Client: A tryptophan sits on one strand of this site, next to a methionine and near a loop rich in aspartate. The target is a DUF551 domain-containing protein from Enterobacteriaceae, and the binder is a nanobody.

Target: MHRGFAHSFLDKQEVVMSNNQLTDERIAEFISGITQYARVYPGTDNGNPFPPSEILAAFVELQERRKNDGWIDFNESAPDKLTPVLVMYSGGEMWAAIWSGEYWDDGLDSDEVRNITHWRPMPPMPDQE

Starting nanobody: QVQLVESGGGLVQPGGSLRLSCVDSRSSFNVRLSNWYRQAPGKERELVAALFRNGRTYYADSVKGRFTISRDNAKNTVYLQMRDLKPEDTAVYYCNLIFQEDPLNSPWGQGTQVTVSS

Predicted structure:
């Protein structure tokens, strides 16, 4: 048996260090590996500036966001104020809107409440390589 | 095929004016939201102005009253009129458009440099 997570982790360091886009399979492998490491070495969070539990939570969140195709549930998290984002209405239509901090403004003149369920950040600006 | 081209940047003295243009040269798409962003060296990109199709506008506090966003639909051009320019307005300005037909494919321009120096 290998001595632990660190040895296995080094075997795959190339992918983690240089690649900004992990596959869904790789994300699942990291979740499994970190979970197993925490079971073998309990207490690794104490005083650690990079606790395995927080790293695991970050990968689980990444996996969930990919499952939802990048959409964020508004009931769980709101965007920054006065930041244009893409939104999803409950009927499935996509739109562009700004969160004021108290209400959504989707640029329509209607007084009716539009039921916005999810949002996502605007697509990132392309890198100039 | 959608391609955005910004222009109108340059070097200007404090208190001066510039008008930036963002041309959507080959699109039949309807624009729902037009944005201008800027990024100064060493800083994060920030929203400067936004224009919805219905004419509603939003501005960063630092530019409110000095900058005006507008759109000429006949020319497929979004403008940013900048007045009373200050050294802190120095940045690369980027245009971004959100289309009704393909909102997830939000094109960006390459940016135009604005430099305000005495």
């Amino acid at each position: 048996m290998h001595r632990g997570f660190a040895h296995s982790f080094l075997d795959k360091q190339e992918v983690v260090m240089s690649n900004n886009q992990l596959t869904d399979e790789r994300i699942a492998e990291f979740i499994s590996g970190i979970t197993q490491y925490a079971r073998v070495y309990p207490g690794t969070d104490n005083g650690n500036p990079f606790p395995p539990s927080e790293i695991l939570a970050a990968f689980v969140e990444l996996q969930e966001r990919r499952k939802n195709d990048g959409w964020i549930d508004f009931n769980e998290s709101a965007p920054d104020k006065l930041t244009p984002v893409l939104v999803m209405y409950s009927g499935g239509e996509m739109w562009a809107a700004i969160w004021s901090g108290e209400y959504w403004d989707d640029g329509l003149d209607s007084d009716e409440v539009r039921n916005i369920t999810h949002w996502r950040p605007m697509p990132p600006m392309p890198d100039q390589e | 095929q959608v391609q955005l081209v910004e222009s109108g940047g340059g070097l200007v003295q404090p208190g001066g004016s510039l008008r930036l243009s963002c041309v959507d040269s080959r699109s039949s798409f309807n624009v729902r939201l037009s944005n201008w962003y800027r990024q100064a060296p060493g800083k994060e990109r920030e929203l400067v102005a936004a224009l919805f199709r219905n004419g509603r506008t939003y501005y960063a506090d630092s530019v409110k009253g000095r900058f005006t966003i507008s759109r000429d639909n006949a020319k497929n051009t979004v403008y940013l009129q900048m007045r009373d320019l200050k050294p802190e307005d120095t940045a690369v300005y980027y245009c971004n458009l959100i289309f009704q037909e393909d909102p997830l494919n939000s094109p960006w321009g390459q940016g135009t440099q604005v430099t305000v120096s005495s």

Consultant: All the structures are computed, and each effect on binding is a judgment drawn from a modelled interface, not a measurement. Numbering runs sequentially along each chain, with no antibody scheme. Substitutions are always in the binder, and the parent is the best design so far.

Client: The first candidate has valine in place of Asn54 in CDR2 and leucine in place of Pro103 in CDR3. The asparagine hydrogen-bonds to the target's Asp109 and Gly107 backbone, and the proline rests on its Met94. Would this disrupt binding?

Consultant: No, it is predicted to enhance binding, so both substitutions carry forward. Val54 lies against Gly107 and Asp109 without the hydrogen bonds, while Leu103 reaches the target's Trp95 as well as Met94. Extra nonpolar contact may help, though neither substitution can be credited alone.

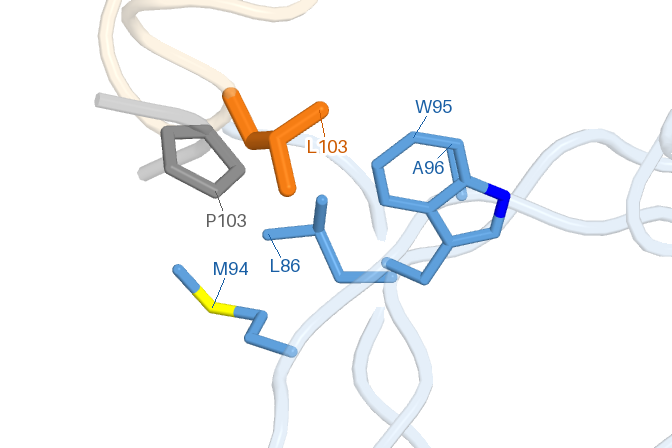
Leucine in place of Pro103 near Met94 and Trp95, with the old side chain gray, the new one orange and target residues blue. Each close-up shows one of several predicted models, with close polar atoms joined by dashes; only those that persist from model to model count as bonds in the text.

Client: Take leucine in place of Arg32, isoleucine in place of Tyr59 and aspartate in place of Leu104. The old residues meet the target's Trp95, Leu82 (faintly) and Met94, respectively. Would this bind less well than the parent?

Consultant: Yes, less well, by prediction, and no reliable pose emerges. A charge beside Met94 could be unwelcome, but the substitutions can't be separated here.

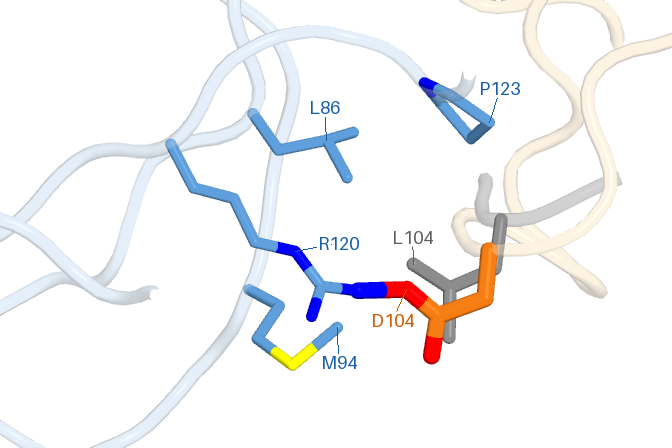
Aspartate in place of Leu104, with the target's Leu86, Met94, Arg120 and Pro123.

Client: Phe52 in CDR2 lies against the target's Ile98 and its loop from Asp105 to Gly107. Should I expect glutamine in place of Phe52 to boost binding?

Consultant: No, expect a steep decline, with the binder's position left uncertain. A flexible, polar amide probably can't cover that surface as a flat ring does.

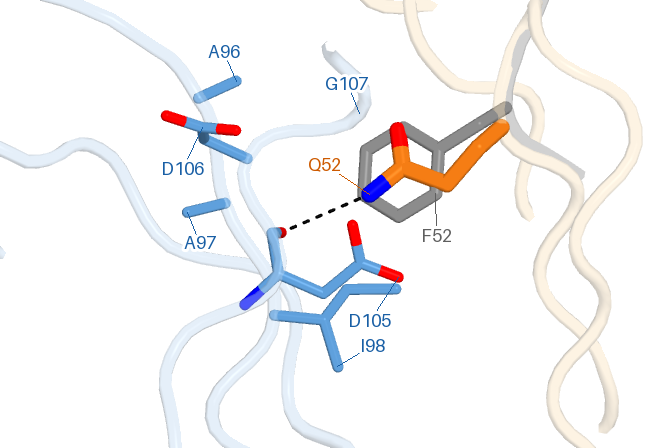
Glutamine in place of Phe52, with the target's Ile98, Asp105, Asp106 and Gly107.

Client: Weaker or stronger: the binder with threonine in place of Val54, which touches the target's Gly107 and Asp109?

Consultant: Weaker, in the prediction, and without a dependable pose. Threonine has nearly valine's shape but trades a methyl for a hydroxyl, which suggests a nonpolar group suits this spot better.

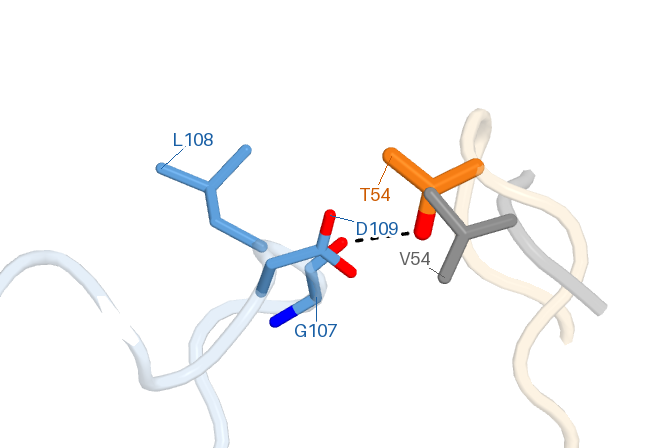
Threonine in place of Val54, beside the target's Gly107, Leu108 and Asp109.

Client: Ala50 in CDR2 only grazes the target's Ile98. Is it true, as my colleague thinks, that glutamate in place of Ala50 binds more poorly?

Consultant: Yes, predicted binding falls sharply, and no clear pose remains. There is probably little room for a longer, charged side chain beside that isoleucine.

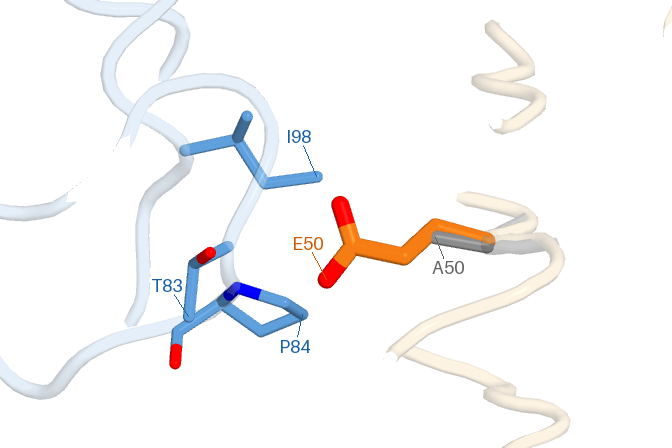
Glutamate in place of Ala50, laid onto the parent's pose, with the target's Thr83, Pro84 and Ile98.

Client: Arg56 in CDR2 forms a salt bridge with the target's Asp105 and a hydrogen bond to its Leu108 backbone. Would lysine in place of Arg56 disrupt binding?

Consultant: Yes, modelled binding is badly disrupted, and the pose becomes unreliable. Charge alone seems insufficient. Arginine's broad guanidinium group can engage a carboxylate and a backbone together, which is harder for lysine's amine.

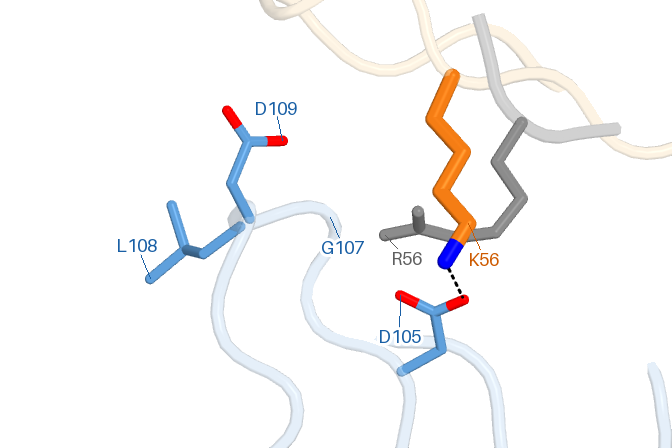
Lysine in place of Arg56, with the target's Asp105, Gly107, Leu108 and Asp109.

Client: Arg32 in CDR1 leans on the target's Trp95. Would leucine in place of Arg32, this time alone, bind less well than the parent?

Consultant: No, it is predicted to bind better, and it becomes the parent. Leu32 keeps the Trp95 contact, perhaps covering the ring without the cost of shielding a charge from water. That points to Ile59, Asp104 or both as the trouble in the earlier combination.

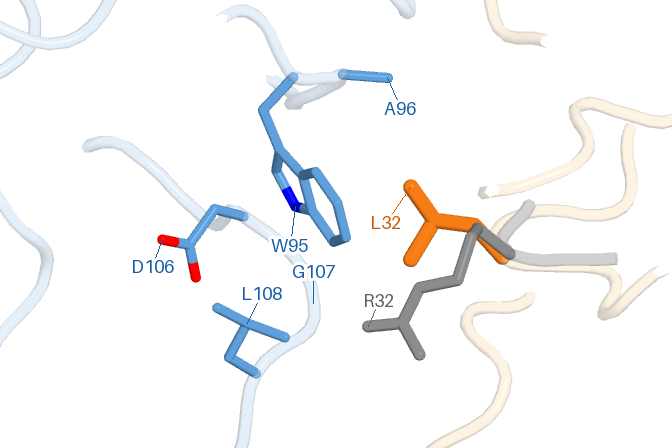
Leucine in place of Arg32, with the target's Trp95, Ala96 and Asp106 to Leu108.

Client: Arg53 in CDR2 has no lasting contact with the target. Should I expect serine in place of Arg53 to boost binding?

Consultant: Yes, a boost is predicted, and the serine stays. It makes no lasting contact either, although the binder's framework Leu47 now meets the target's Leu82. Any effect seems indirect, and the contacts don't settle its cause.

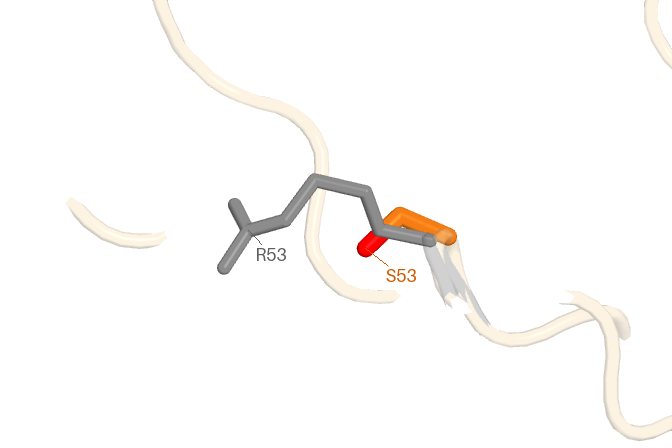
Serine in place of Arg53, with no target residue near enough to draw.

Client: Asn35 in CDR1 brushes the target's Pro84, and Leu103 covers its Met94 and Trp95. Weaker or stronger: valine in place of Asn35 with asparagine in place of Leu103?

Consultant: Much weaker, as modelled, and the binder shifts. Val35 settles on Pro84, but Asn103 loses steady contact, and the binder's Val54 leaves the target's Gly107. Uncovering Met94 and Trp95 is a plausible cause, though the valine may contribute.

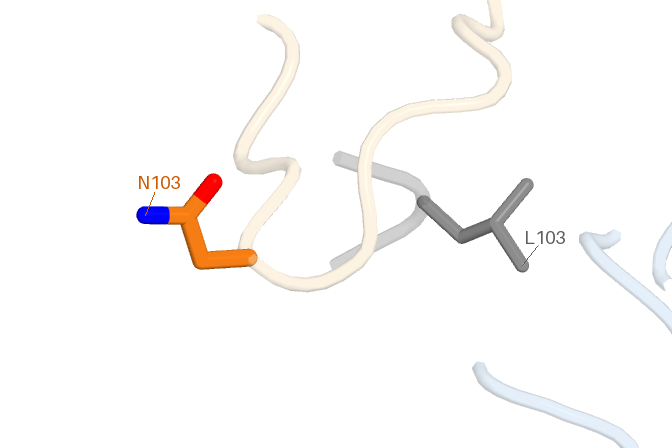
Asparagine in place of Leu103, with the old binder laid onto the new pose and no target residue near enough to draw.

Client: Tyr58 in CDR2 rests on the target's Leu82, Ile98 and Asp105, and hydrogen-bonds to that aspartate. My colleague thinks glutamate in place of Tyr58 binds more poorly. Is that true?

Consultant: The prediction agrees, by a wide margin, and offers no trustworthy pose. Glutamate removes the ring and probably brings a negative charge close to Asp105.

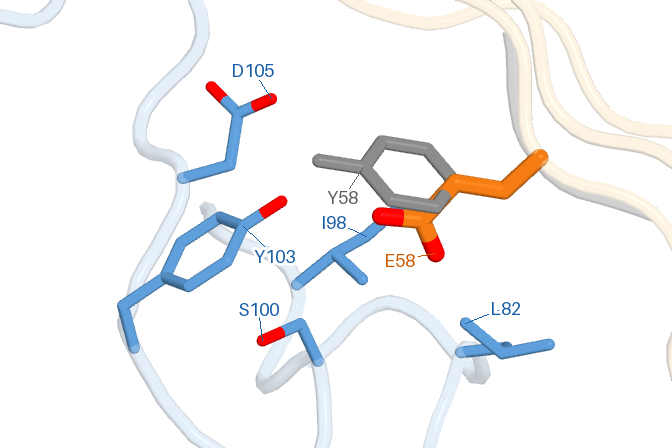
Glutamate in place of Tyr58, laid onto the parent's pose, with the target's Leu82, Ile98 and Asp105.

Client: Consider alanine in place of Thr57, arginine in place of Gln100 and threonine in place of Ser106. Thr57 has no steady partner, Gln100 touches the target's Trp95, and Ser106 skims its Met122. Would these disrupt binding?

Consultant: No, computed binding improves, and this is the new parent. Ala57 stays clear of the target, Arg100 lies on Trp95, and Thr106 skims Met122 and Pro123. The binder's Ile98 also gains the target's Pro84. Arginine can pair well with an aromatic ring, but its share of the gain is unknown.

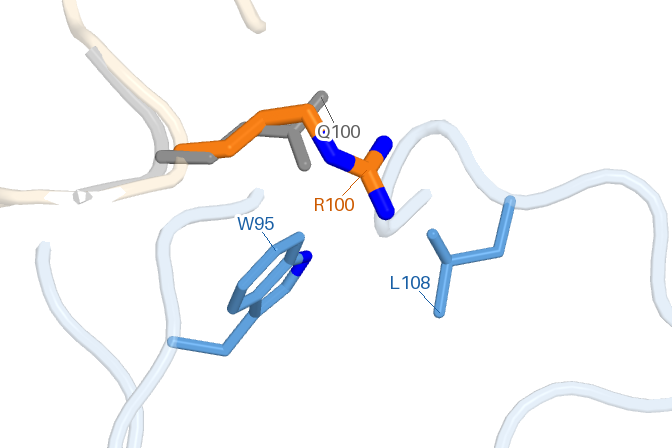
Arginine in place of Gln100, with the target's Trp95 and Leu108.

Client: Would asparagine in place of Tyr58, which spans the target's Leu82, Ile98 and Asp105, bind less well than the parent?

Consultant: Yes, less well, the prediction says. Asn58 still touches Leu82 and Ile98 and hydrogen-bonds to Asp105, so the ring's broader surface probably matters too. The binder's CDR3 also loses contact with the target's Pro84 and Leu86.

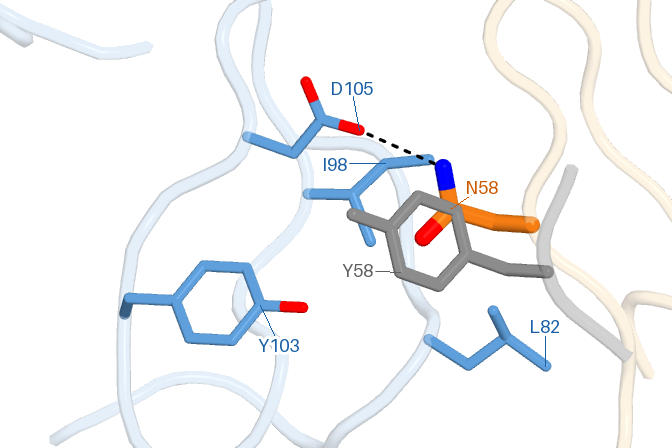
Asparagine in place of Tyr58, with the target's Leu82, Ile98, Tyr103 and Asp105.

Client: Should I expect a boost from serine in place of Tyr58, facing those same target residues?

Consultant: No, expect a large decline. Ser58 only brushes Ile98 and Asp105, losing Leu82 and the hydrogen bond. It has a hydroxyl but apparently lacks the reach, which may be why it fares worse than asparagine.

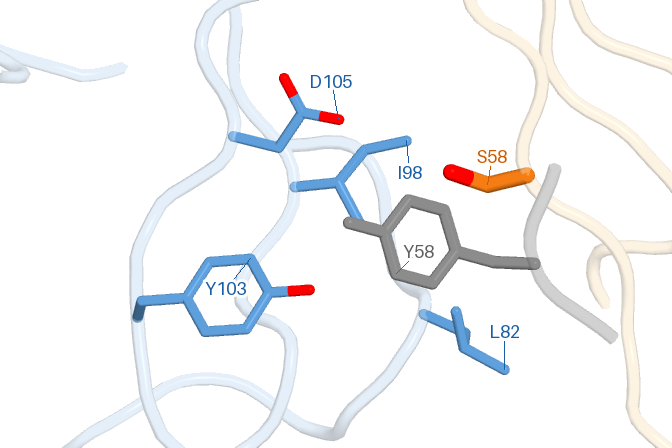
Serine in place of Tyr58, with the target's Leu82, Ile98, Tyr103 and Asp105.

Client: Weaker or stronger: histidine in place of Phe52, asparagine in place of Tyr58 and tyrosine in place of Thr106? The old rings share the target's Ile98 and Asp105, while the threonine skims its Met122 and Pro123.

Consultant: Far weaker, in the prediction, with no settled pose. Asn58 alone costs less, so the smaller, more polar ring at 52, the bulk at 106 or both probably add to the loss.

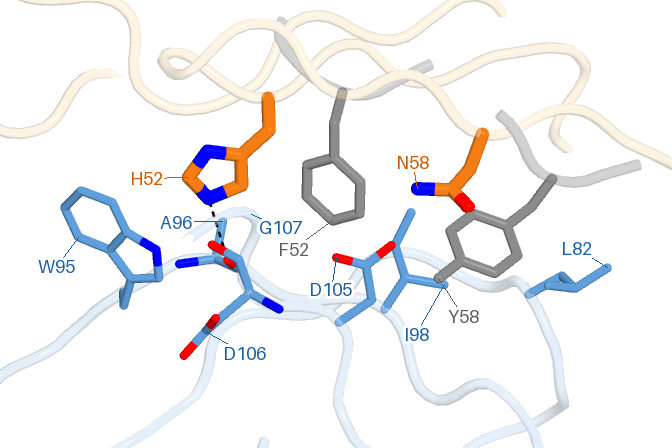
Histidine in place of Phe52 and asparagine in place of Tyr58, with the target's Leu82, Ile98 and Asp105 to Gly107.

Client: Take phenylalanine in place of Arg56, glutamine in place of Tyr58 and leucine in place of the binder's Ile98. Arg56 and Tyr58 bond to the target's Asp105, and the isoleucine touches its Pro84 and Met122. Does this bind more poorly, as my colleague thinks?

Consultant: Yes, far more poorly by computation, and the pose is uncertain. Replacing both partners of Asp105 is the likeliest reason, given the single substitutions at those positions. The leucine can't be judged separately.

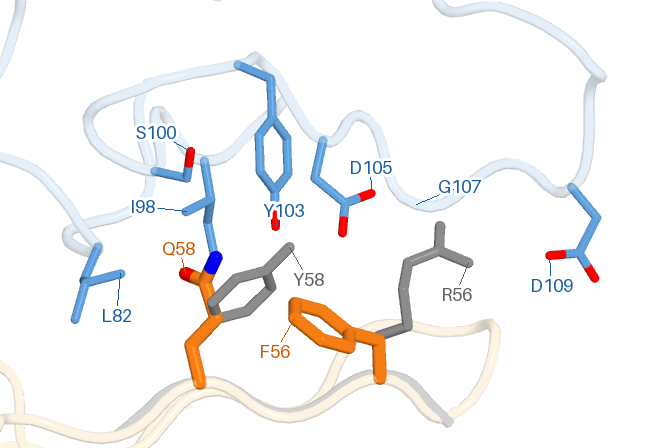
Phenylalanine in place of Arg56 and glutamine in place of Tyr58, laid onto the parent's pose, with the target's Leu82, Ile98, Asp105 and Asp109.

Client: In the current parent, Val54 still lies against the target's Gly107 and Asp109. Would threonine in place of Val54 disrupt binding here?

Consultant: Yes, predicted binding is weaker again. This time there is a pose, in which Thr54 only grazes Gly107, Leu108 and Asp109. Its hydroxyl seems to gain no bond to make up for the looser fit.

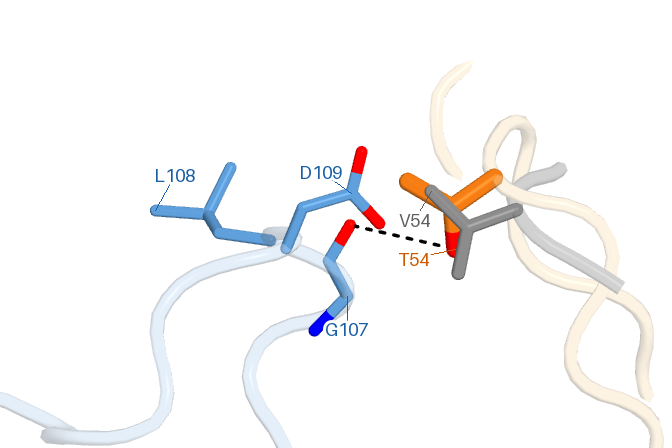
Threonine in place of Val54 in the current parent, with the target's Gly107, Leu108 and Asp109.

Client: Leu32 and Arg100 both touch the target's Trp95. Would arginine in place of Leu32 with proline in place of Arg100 bind less well than the parent?

Consultant: Yes, much less well, as modelled. Both new residues touch Trp95, and Arg32 even hydrogen-bonds to the target's Gly107 backbone, but CDR3 loses the target's Pro84 and Leu86. The reversal at 32 undoes an earlier gain, and proline may also distort CDR3.

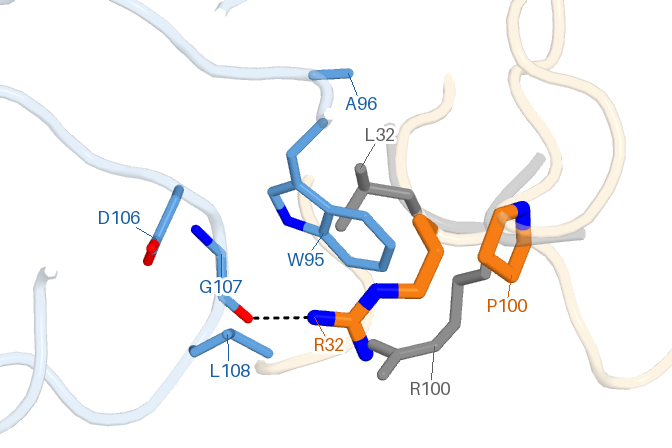
Arginine in place of Leu32 and proline in place of Arg100, with the target's Trp95, Ala96 and Asp106 to Leu108.

Client: Which design is best overall?

Consultant: The one carrying Leu32, Ser53, Val54, Ala57, Arg100, Leu103 and Thr106. It is predicted to bind far better than the start, with a confidently modelled interface.

Final nanobody: QVQLVESGGGLVQPGGSLRLSCVDSRSSFNVLLSNWYRQAPGKERELVAALFSVGRAYYADSVKGRFTISRDNAKNTVYLQMRDLKPEDTAVYYCNLIFREDLLNTPWGQGTQVTVSS

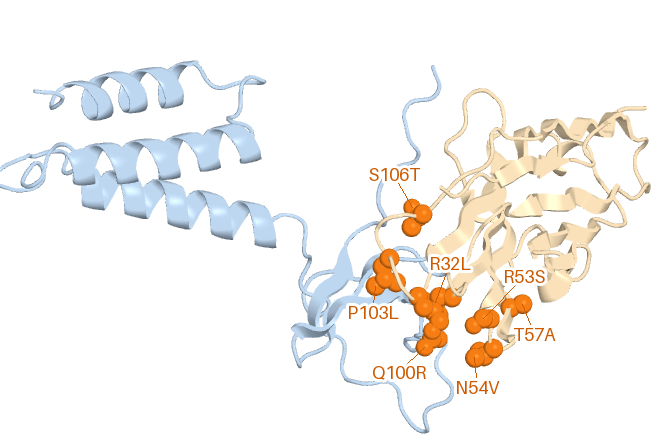
The final complex, target pale blue and binder pale orange, with side chains that differ from the start as orange spheres.

Client: What does this target want from a binder?

Consultant: Around the target's Asp105 and Ile98, the predictions favor phenylalanine at binder position 52 for a nonpolar face, arginine at 56 for the salt bridge and backbone bond, and tyrosine at 58 for both surface and a hydrogen bond. Nearby, they prefer alanine to glutamate at 50, serine to arginine at 53 and valine to threonine at 54.

At the target's Trp95 and Met94, they favor leucine at 32 and, on evidence from combined substitutions only, leucine at 103 and arginine at 100. The binder's Leu33, Leu47, Ile98 and Leu104 cover the nonpolar surface around the target's Leu82, Pro84, Leu86 and Met122. Framework Arg45, Tyr94 and Trp108 meet its Met125, though their importance is untested.

The predictions argue against glutamate at 50 or 58, lysine at 56, and trading either CDR2 ring, at 52 or 58, for a smaller polar side chain.